Student: The target is the UspA domain protein from Ignicoccus: MKKALVAVDGSEYSKYAVEYVSDLLNKDSWEVVVLHVIPSMEEFGIESVAPPSLVAQLLEELKENAKKIVEESAKVFQDKGFKVSTLIKEGHVGKTIVETAKELDADLIALGTRGLSGIKAIILGSVARYVANHAHCPVLVVRKKGA

The starting antibody Fv is: VH: QVQLTESGPGLVAPSQSLSITCTVSGFSLTSYDVHWVRQPPGKGLEWLVVIWKGGSTDYNSALKSRLSISKDNSKSQVFLKMNSLQTDDTAMYYCARNNPLDYWGQGTTLTVSS VL: DIELTQSPATLSVTPGDSVSLSCRASQSVMVFLHWYQQKSHESPRLLIKYAFIRDSGIPSRFSGSGSGTDFTLSINSVETEDFGMYFCQQAWTERSTFGGGTKLEIK

A model of the two together, with the target as the first chain:
Amino acid sequence: MKKALVAVDGSEYSKYAVEYVSDLLNKDSWEVVVLHVIPSMEEFGIESVAPPSLVAQLLEELKENAKKIVEESAKVFQDKGFKVSTLIKEGHVGKTIVETAKELDADLIALGTRGLSGIKAIILGSVARYVANHAHCPVLVVRKKGA
Amino acid sequence: QVQLTESGPGLVAPSQSLSITCTVSGFSLTSYDVHWVRQPPGKGLEWLVVIWKGGSTDYNSALKSRLSISKDNSKSQVFLKMNSLQTDDTAMYYCARNNPLDYWGQGTTLTVSS
Amino acid sequence: DIELTQSPATLSVTPGDSVSLSCRASQSVMVFLHWYQQKSHESPRLLIKYAFIRDSGIPSRFSGSGSGTDFTLSINSVETEDFGMYFCQQAWTERSTFGGGTKLEIK
């Protein structure tokens, strides 16, 4: 049984990637781990002067949103009969994806071309570029046809 | 089910005072902040004031001298008072919960006219 | 107080078009910016919280981006029910402020 780590962020690009991977992989040969990484406060541009109560409220919203993201993506694979689990981690997004894939001994990392803020379709997003350059295993970067 | 309902006088003469009540249900005023926001006819939203769950308040700086807010946690009511009304205070007045403002009342119209 | 400038004031589109609405803050609000929709004769409705998190029940065609001073609300493939007013709100400071709004109307 091979293991695929599917990194998701709830964007249309990651949703497309989830659908593509669910059609591409054989459920009898692959198990799936759906990963969402909550970016560090530095990556959000949160400065140290932000009130602790405001940061705590944001973190709670991010965690609740993360649960929705991984559950939504996992359901796509579950409905197709895959063995599926979910992970939520916090940290530098690209680094955390690579490290998690290594910890799980993943045979494949899959992700979309860009995240929630969207980067023009003609350039590889910074997360996808980092993962492709540092992964221990094959990386599938899914681009929507014609995008 | 979370609801907020505004009630007020409707029509008020210039120089008089406004009192509007926001009655809430489905949540405790000790757990959530309540804001007042107004909208003049055909115009945008203007934030007025907040009463925080702990009872402290912050006011729109341009209107602070004319506004006061209070609440009665046991009655689930928040009270807005505005003094020295002028015709440009004519607006729809909303109360809304939390920040971001996740639930809004339907609003109550205030007309200031002689 | 922090001033929010929304542009354009009016955006005329055909259903199926994709659009972007801009909100610019006079100083950094980090990600403490929220978006609201107001349809004719209705109260405002929370759409996007913290610049990019969709509120519960909001369709995936709505997305938000930005941080600091420049923010965007995007609607992919506008539907007929999406026409109305859109407001941004900063919640970085204790005295919150709204932008002037963008009217999304049918062409």

All structures and binding changes here are computational predictions, unconfirmed by measurement.

Numbering sequentially along each chain, with H: for heavy, L: for light and no prefix for the target, what does valine in place of H:Pro100 do?

Tutor: Predicted affinity decreases. This CDR-H3 proline only grazes Gln57, and the variant has no reliable binding model, so contacts do not explain the loss. The starting design remains the parent sequence, which changes only when a variant improves on it.

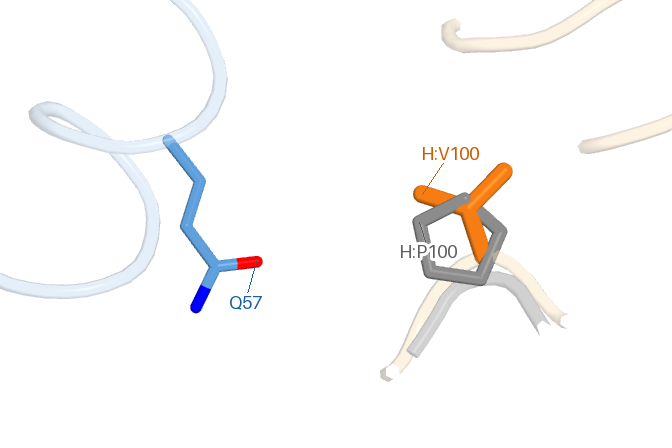
Valine in place of H:Pro100 near Gln57, with the old side chain gray, the new one orange and target residues blue. In every panel, a dashed line is a polar contact in that particular model; the text counts only contacts that most of the models share.

Student: What about aspartate in place of L:Tyr50, leucine in place of L:Arg54 and tyrosine in place of L:Ala91?

Tutor: Predicted affinity is far lower, with no dependable pose. In the parent sequence, L:Tyr50 hydrogen-bonds to Gln57 and lies against Leu58 and Glu61, L:Arg54 sits near the like-charged Lys15, and L:Ala91 brushes Leu54. Any of the replacements could contribute.

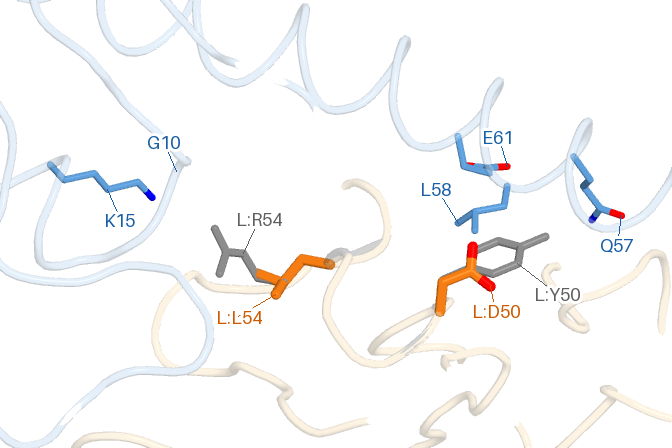
Aspartate in place of L:Tyr50 and leucine in place of L:Arg54, overlaid on the parent pose near Lys15, Gln57, Leu58 and Glu61.

Student: And aspartate in place of L:Tyr50 alone?

Tutor: That is enough to lower predicted affinity sharply and leave the pose uncertain. Aspartate probably fails to cover Leu58 as this CDR-L2 ring does, and brings a negative charge toward Glu61.

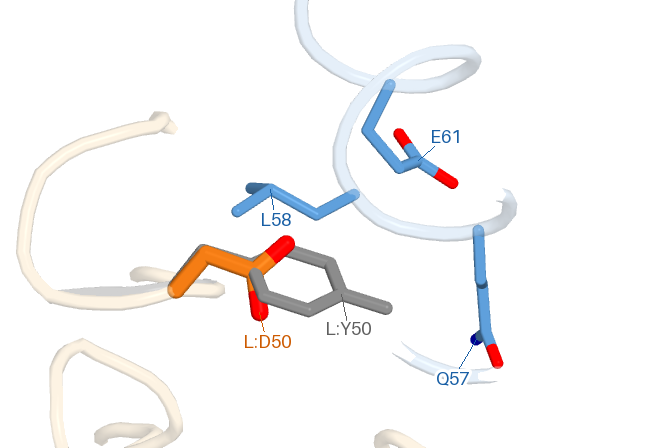
Aspartate in place of L:Tyr50, overlaid on the parent pose beside Gln57, Leu58 and Glu61.

Student: How does asparagine in place of L:Phe32 fare?

Tutor: It underperforms badly in silico. The CDR-L1 phenylalanine rests against Ile46, Leu54 and Leu58. No trustworthy complex emerges, but a small polar amide is presumably a poor match for that hydrophobic patch.

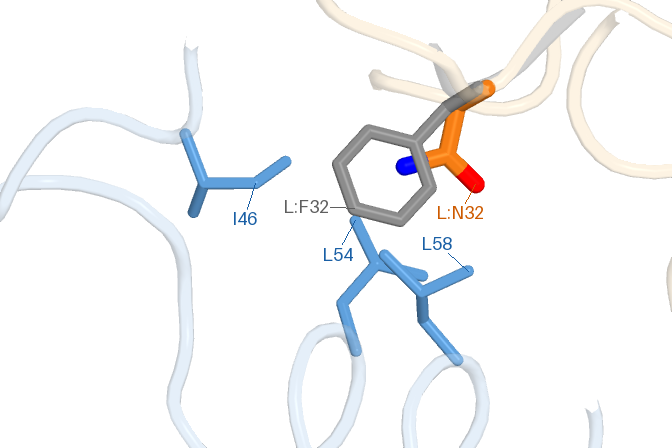
Asparagine in place of L:Phe32, superimposed on the parent pose with Ile46, Leu54 and Leu58.

Student: Suppose we have leucine in place of L:Phe32, arginine in place of L:Lys49 and glycine in place of L:Ala91?

Tutor: Predicted affinity decreases greatly, and the binding arrangement is unresolved. Leucine stays hydrophobic, and arginine keeps the charge with which framework residue L:Lys49 forms a salt bridge to Glu61. Shape may therefore matter too, or glycine may loosen CDR-L3, but the effects cannot be separated.

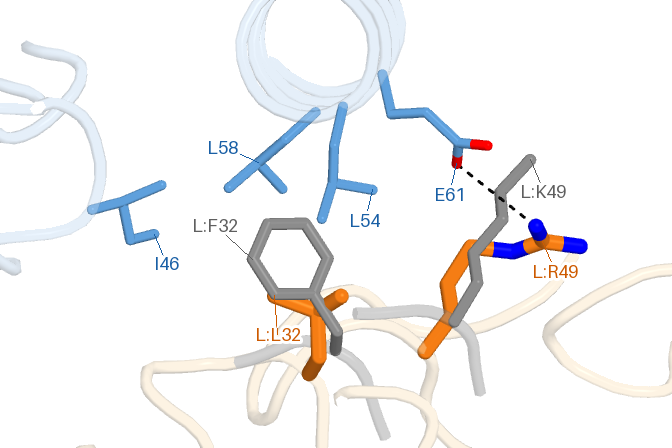
Leucine in place of L:Phe32 and arginine in place of L:Lys49, with Ile46, Leu54, Leu58 and Glu61.

Student: What does tyrosine in place of L:Met30 do?

Tutor: Predicted affinity increases greatly. Methionine at this CDR-L1 position touches Ile46 and Glu47, whereas tyrosine lies against Gly45, Ile46 and Val49, and L:Trp92 also gains contact with Val49. A flat, rigid ring plausibly covers this target loop better than a flexible chain. This variant becomes the parent sequence.

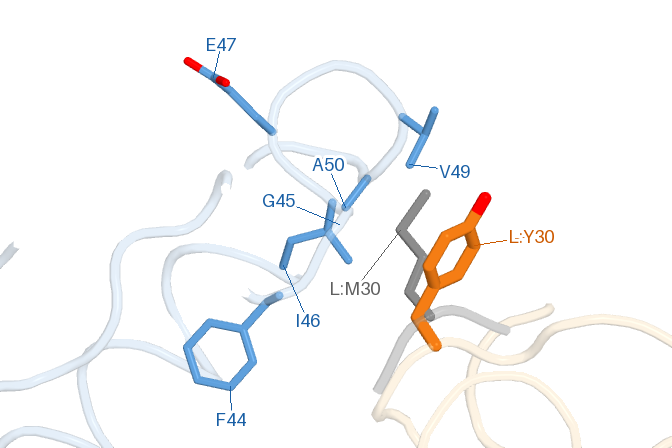
Tyrosine in place of L:Met30, beside Gly45, Ile46, Glu47 and Val49.

Student: What about tyrosine in place of both L:Phe32 and L:Trp92, with methionine in place of L:Tyr50?

Tutor: Predicted affinity is much lower, with no credible pose. In the parent sequence, L:Trp92 of CDR-L3 covers Val49, Ala50, Pro51 and Leu54, L:Phe32 meets Ile46 and Leu54, and L:Tyr50 meets Leu58 and Glu61. Changing these rings together may spoil the fit to a largely nonpolar surface.

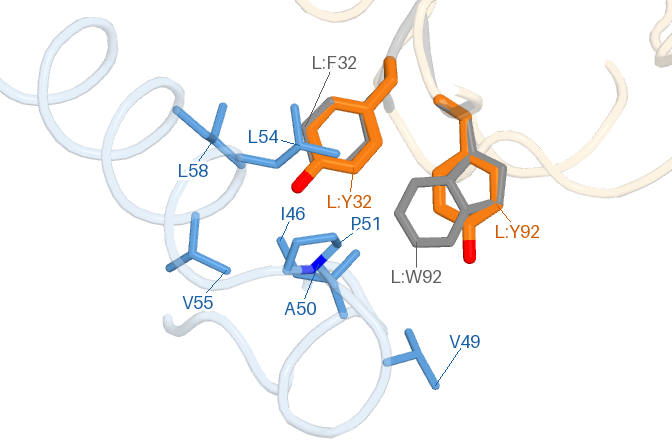
Tyrosine in place of L:Trp92 and L:Phe32, overlaid on the parent pose near Ile46, Val49, Pro51 and Leu54.

Student: And phenylalanine in place of H:Pro100?

Tutor: Predicted affinity is about the same. Proline now has no steady target contact, while phenylalanine reaches Gln57 and Glu61, and H:Asn98 and L:Tyr50 gain hydrogen bonds to Gln57. Extra contacts need not bring a net benefit, and proline stays in the parent sequence.

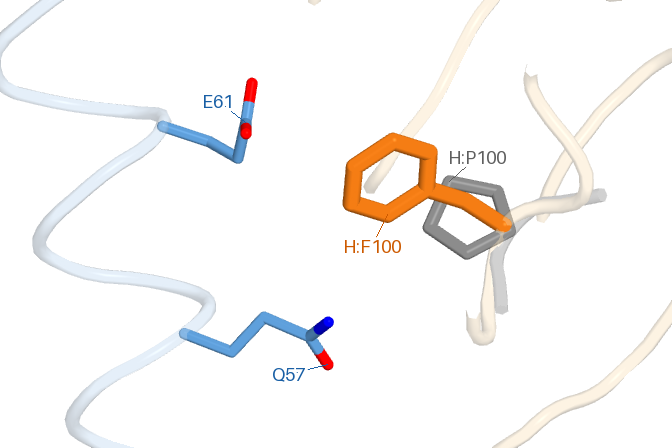
Phenylalanine in place of H:Pro100, with Gln57 and Glu61.

Student: How about serine in place of H:Asn99?

Tutor: Predicted affinity is essentially unchanged. Either small polar residue only skims Gln57 from CDR-H3, so there seems little to gain or lose. The parent sequence stands.

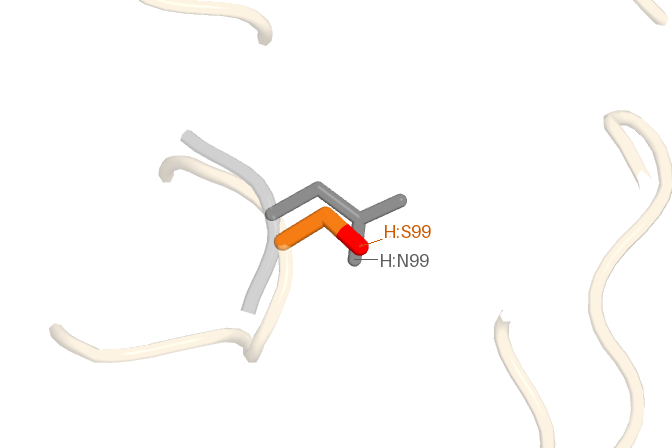
Serine in place of H:Asn99, with no target residue close enough to draw.

Student: What happens with tryptophan in place of L:Tyr30, isoleucine in place of L:Phe32 and glycine in place of L:Ala51?

Tutor: Together they are expected to reduce affinity greatly. Tryptophan hydrogen-bonds to the Phe44 backbone and spreads as far as Val55 and Leu58, and hydrogen bonds to Gln57 and Glu12 appear elsewhere. However, isoleucine loses Ile46 and scarcely reaches Leu54, while L:Trp30 and L:Trp92 lack the earlier Val49 contacts. Neither residue at L:51 steadily touches the target. The lost packing may outweigh the gains, though no replacement is isolated.

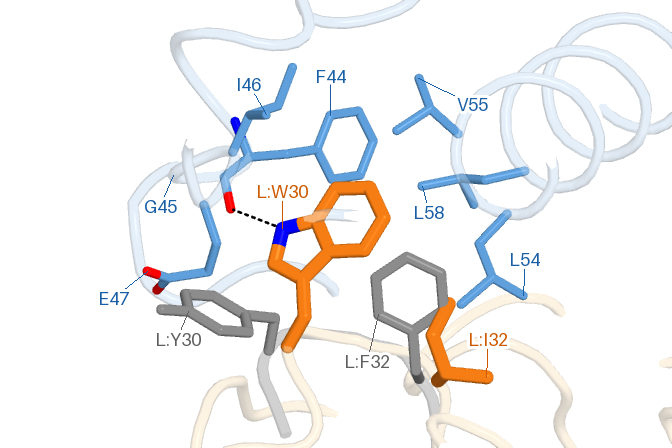
Tryptophan in place of L:Tyr30 and isoleucine in place of L:Phe32, near Phe44, Ile46, Leu54 and Leu58.

Student: And phenylalanine in place of L:Tyr30?

Tutor: Predicted affinity is lower. The ring still meets Gly45, Ile46 and Val49, so the tyrosine hydroxyl appears to help in a way the contacts do not reveal.

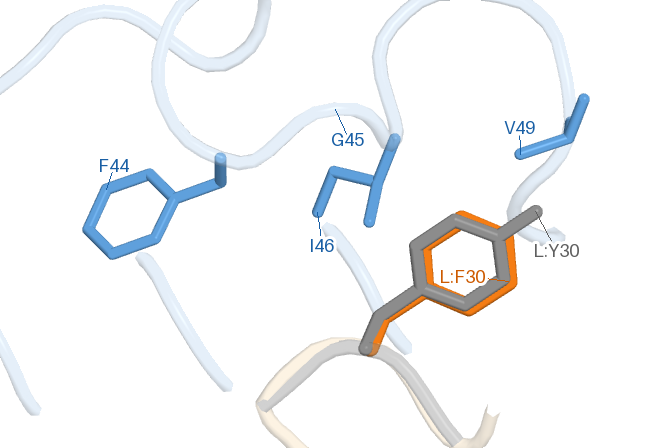
Phenylalanine in place of L:Tyr30, with Phe44, Gly45, Ile46 and Val49.

Student: What of tyrosine in place of H:Asp58, glutamate in place of L:Phe52 and leucine in place of L:Arg54?

Tutor: The variant underperforms severely in silico and has no reliable pose. H:Asp58 in CDR-H2 makes no steady contact, but L:Phe52 in CDR-L2 nestles among Phe44, Leu62, Leu116, Gly118 and Ile119. A charge there could cost more than any relief of repulsion between L:Arg54 and Lys15, although the combination leaves the cause open.

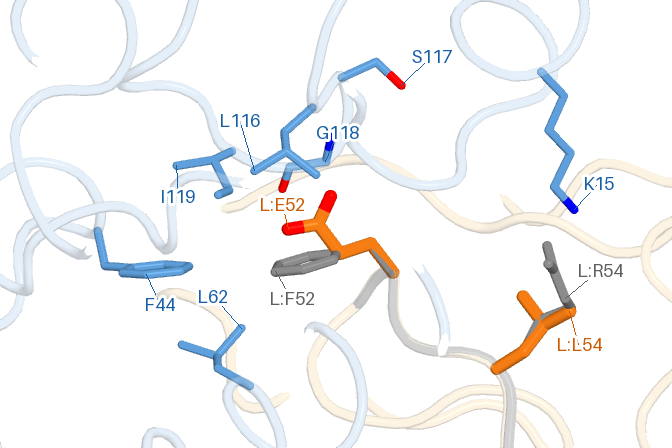
Glutamate in place of L:Phe52 and leucine in place of L:Arg54, overlaid on the parent pose near Lys15, Phe44, Leu62 and Leu116.

Student: What does serine in place of L:Ala91 do?

Tutor: It performs about equally in silico. Both residues make only glancing contact with Leu54, suggesting that a hydroxyl is tolerated but adds little. Alanine stays.

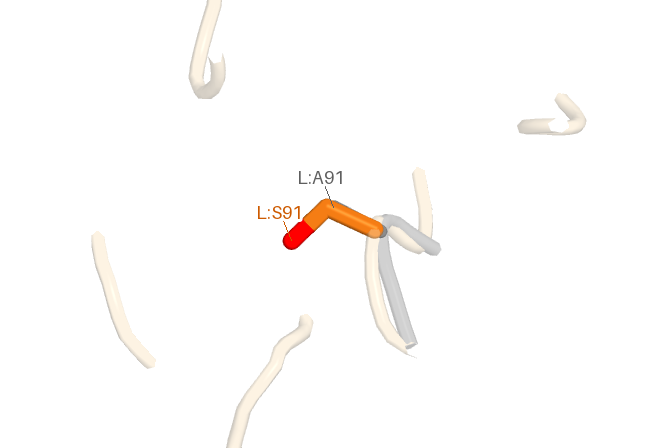
Serine in place of L:Ala91, with no target residue near enough to show.

Student: And asparagine in place of L:Tyr30?

Tutor: Predicted affinity decreases. Asparagine keeps Ile46 and hydrogen-bonds to the Phe44 backbone, but gives up Gly45 and Val49. That bond apparently cannot make up for tyrosine's coverage of the loop.

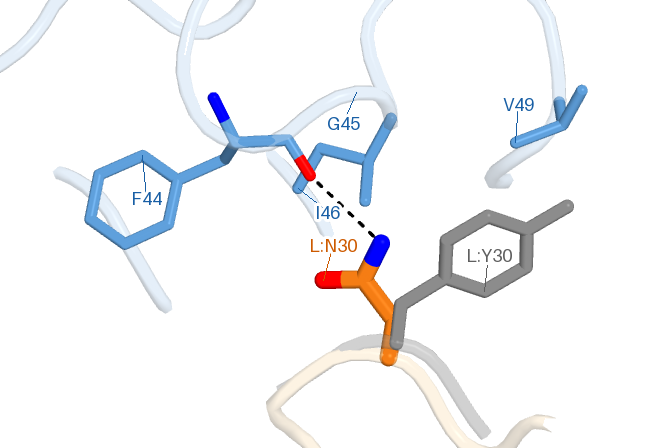
Asparagine in place of L:Tyr30, beside Phe44, Gly45, Ile46 and Val49.

Student: How about leucine in place of L:Val31, phenylalanine in place of L:Tyr50 and serine in place of L:Trp92?

Tutor: This set is expected to reduce affinity. Leucine retains valine's contacts with Phe44 and Leu58, and phenylalanine keeps Leu58 and Glu61 while adding Gln57. Serine loses Val49 and Ala50 and hardly reaches Pro51 and Leu54. Elsewhere, L:Phe52 loses Phe44, L:Phe32 gains Ala50, and the H:Asn99 backbone hydrogen-bonds to Gln57. Losing the broad tryptophan ring is a plausible but unproven cause.

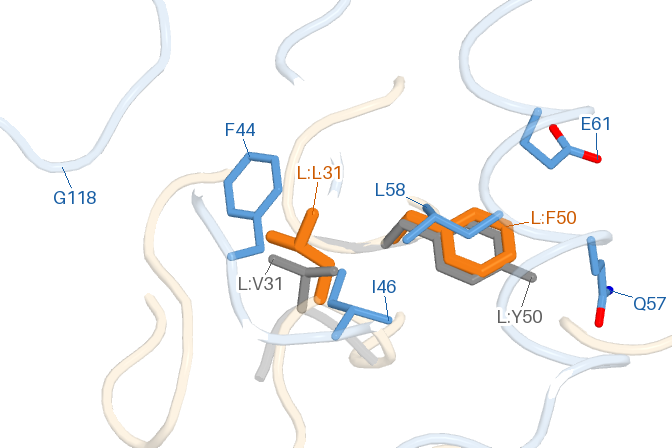
Phenylalanine in place of L:Tyr50 and leucine in place of L:Val31, with Phe44, Gln57, Leu58 and Glu61.

Student: What about tyrosine in place of L:Lys49, arginine in place of L:Tyr50 and threonine in place of L:Phe52?

Tutor: Predicted affinity is far lower, and the complex cannot be modelled with confidence. The lysine that pairs with Glu61 goes, along with the rings against Leu58 and Leu62, which probably removes too much support along this helix.

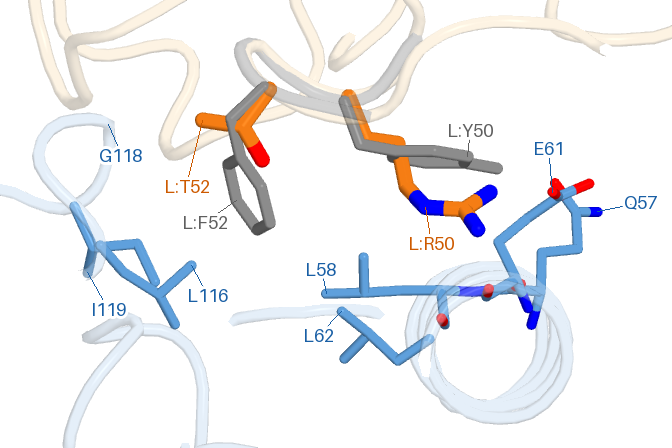
Threonine in place of L:Phe52 and arginine in place of L:Tyr50, superimposed on the parent pose near Leu58, Glu61, Leu62 and Leu116.

Student: And alanine in place of H:Asp58, serine in place of H:Asn99 and phenylalanine in place of H:Pro100?

Tutor: Predicted affinity is higher, and this becomes the parent sequence. Serine hydrogen-bonds to Gln57, which asparagine only skims, and phenylalanine adds packing against Glu61, though L:Phe52 loses Ile119. Neither residue at H:58 has a steady contact. Each CDR-H3 replacement is neutral alone, so they may cooperate, or removing the aspartate may help indirectly.

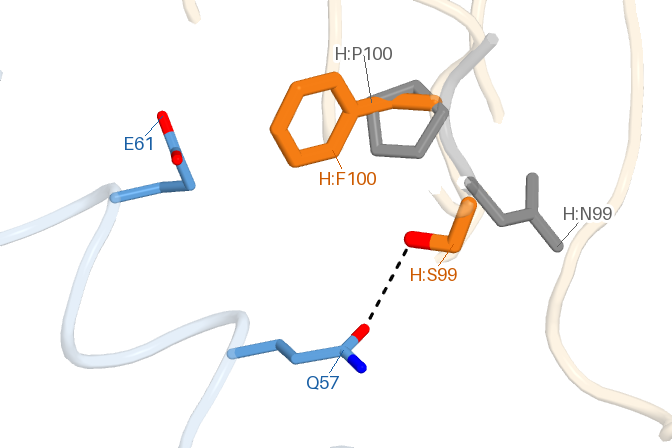
Serine in place of H:Asn99 and phenylalanine in place of H:Pro100, with Gln57 and Glu61.

Student: Which design ranks highest overall?

Tutor: The one carrying L:Tyr30, H:Ala58, H:Ser99 and H:Phe100. Its interface is confidently modelled, and its predicted affinity is far higher than the starting design's. Its sequence is: VH: QVQLTESGPGLVAPSQSLSITCTVSGFSLTSYDVHWVRQPPGKGLEWLVVIWKGGSTAYNSALKSRLSISKDNSKSQVFLKMNSLQTDDTAMYYCARNSFLDYWGQGTTLTVSS VL: DIELTQSPATLSVTPGDSVSLSCRASQSVYVFLHWYQQKSHESPRLLIKYAFIRDSGIPSRFSGSGSGTDFTLSINSVETEDFGMYFCQQAWTERSTFGGGTKLEIK

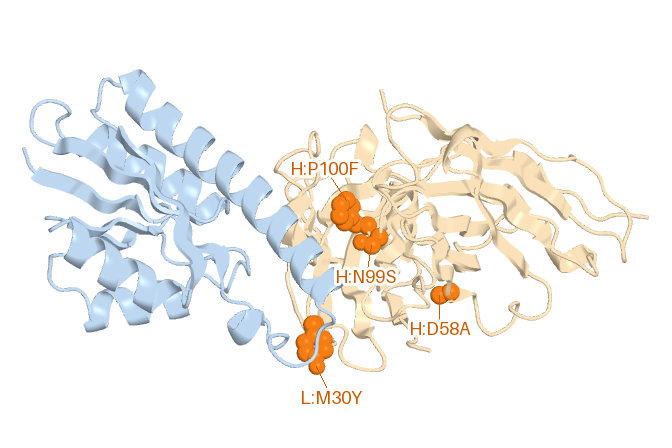
The final complex, with the target pale blue, the binder pale orange and side chains that differ from the start as orange spheres.

Student: So what does this target want from a binder?

Tutor: The predictions favor light-chain aromatics over its hydrophobic surface: tyrosine at L:30 against Gly45, Ile46 and Val49, phenylalanine at L:32 against Ile46 and Leu54, and tyrosine at L:50 against Leu58 and Glu61. They also favor keeping L:Phe52, L:Trp92 and the L:Lys49 salt bridge, though that evidence comes from combined replacements. In the heavy chain, serine at H:99 by Gln57 and phenylalanine at H:100 by Glu61 are favored as a set with alanine at H:58. They argue against valine at H:100, against trading the interface rings for small polar or charged side chains, and against assuming that an extra hydrogen bond repays lost packing.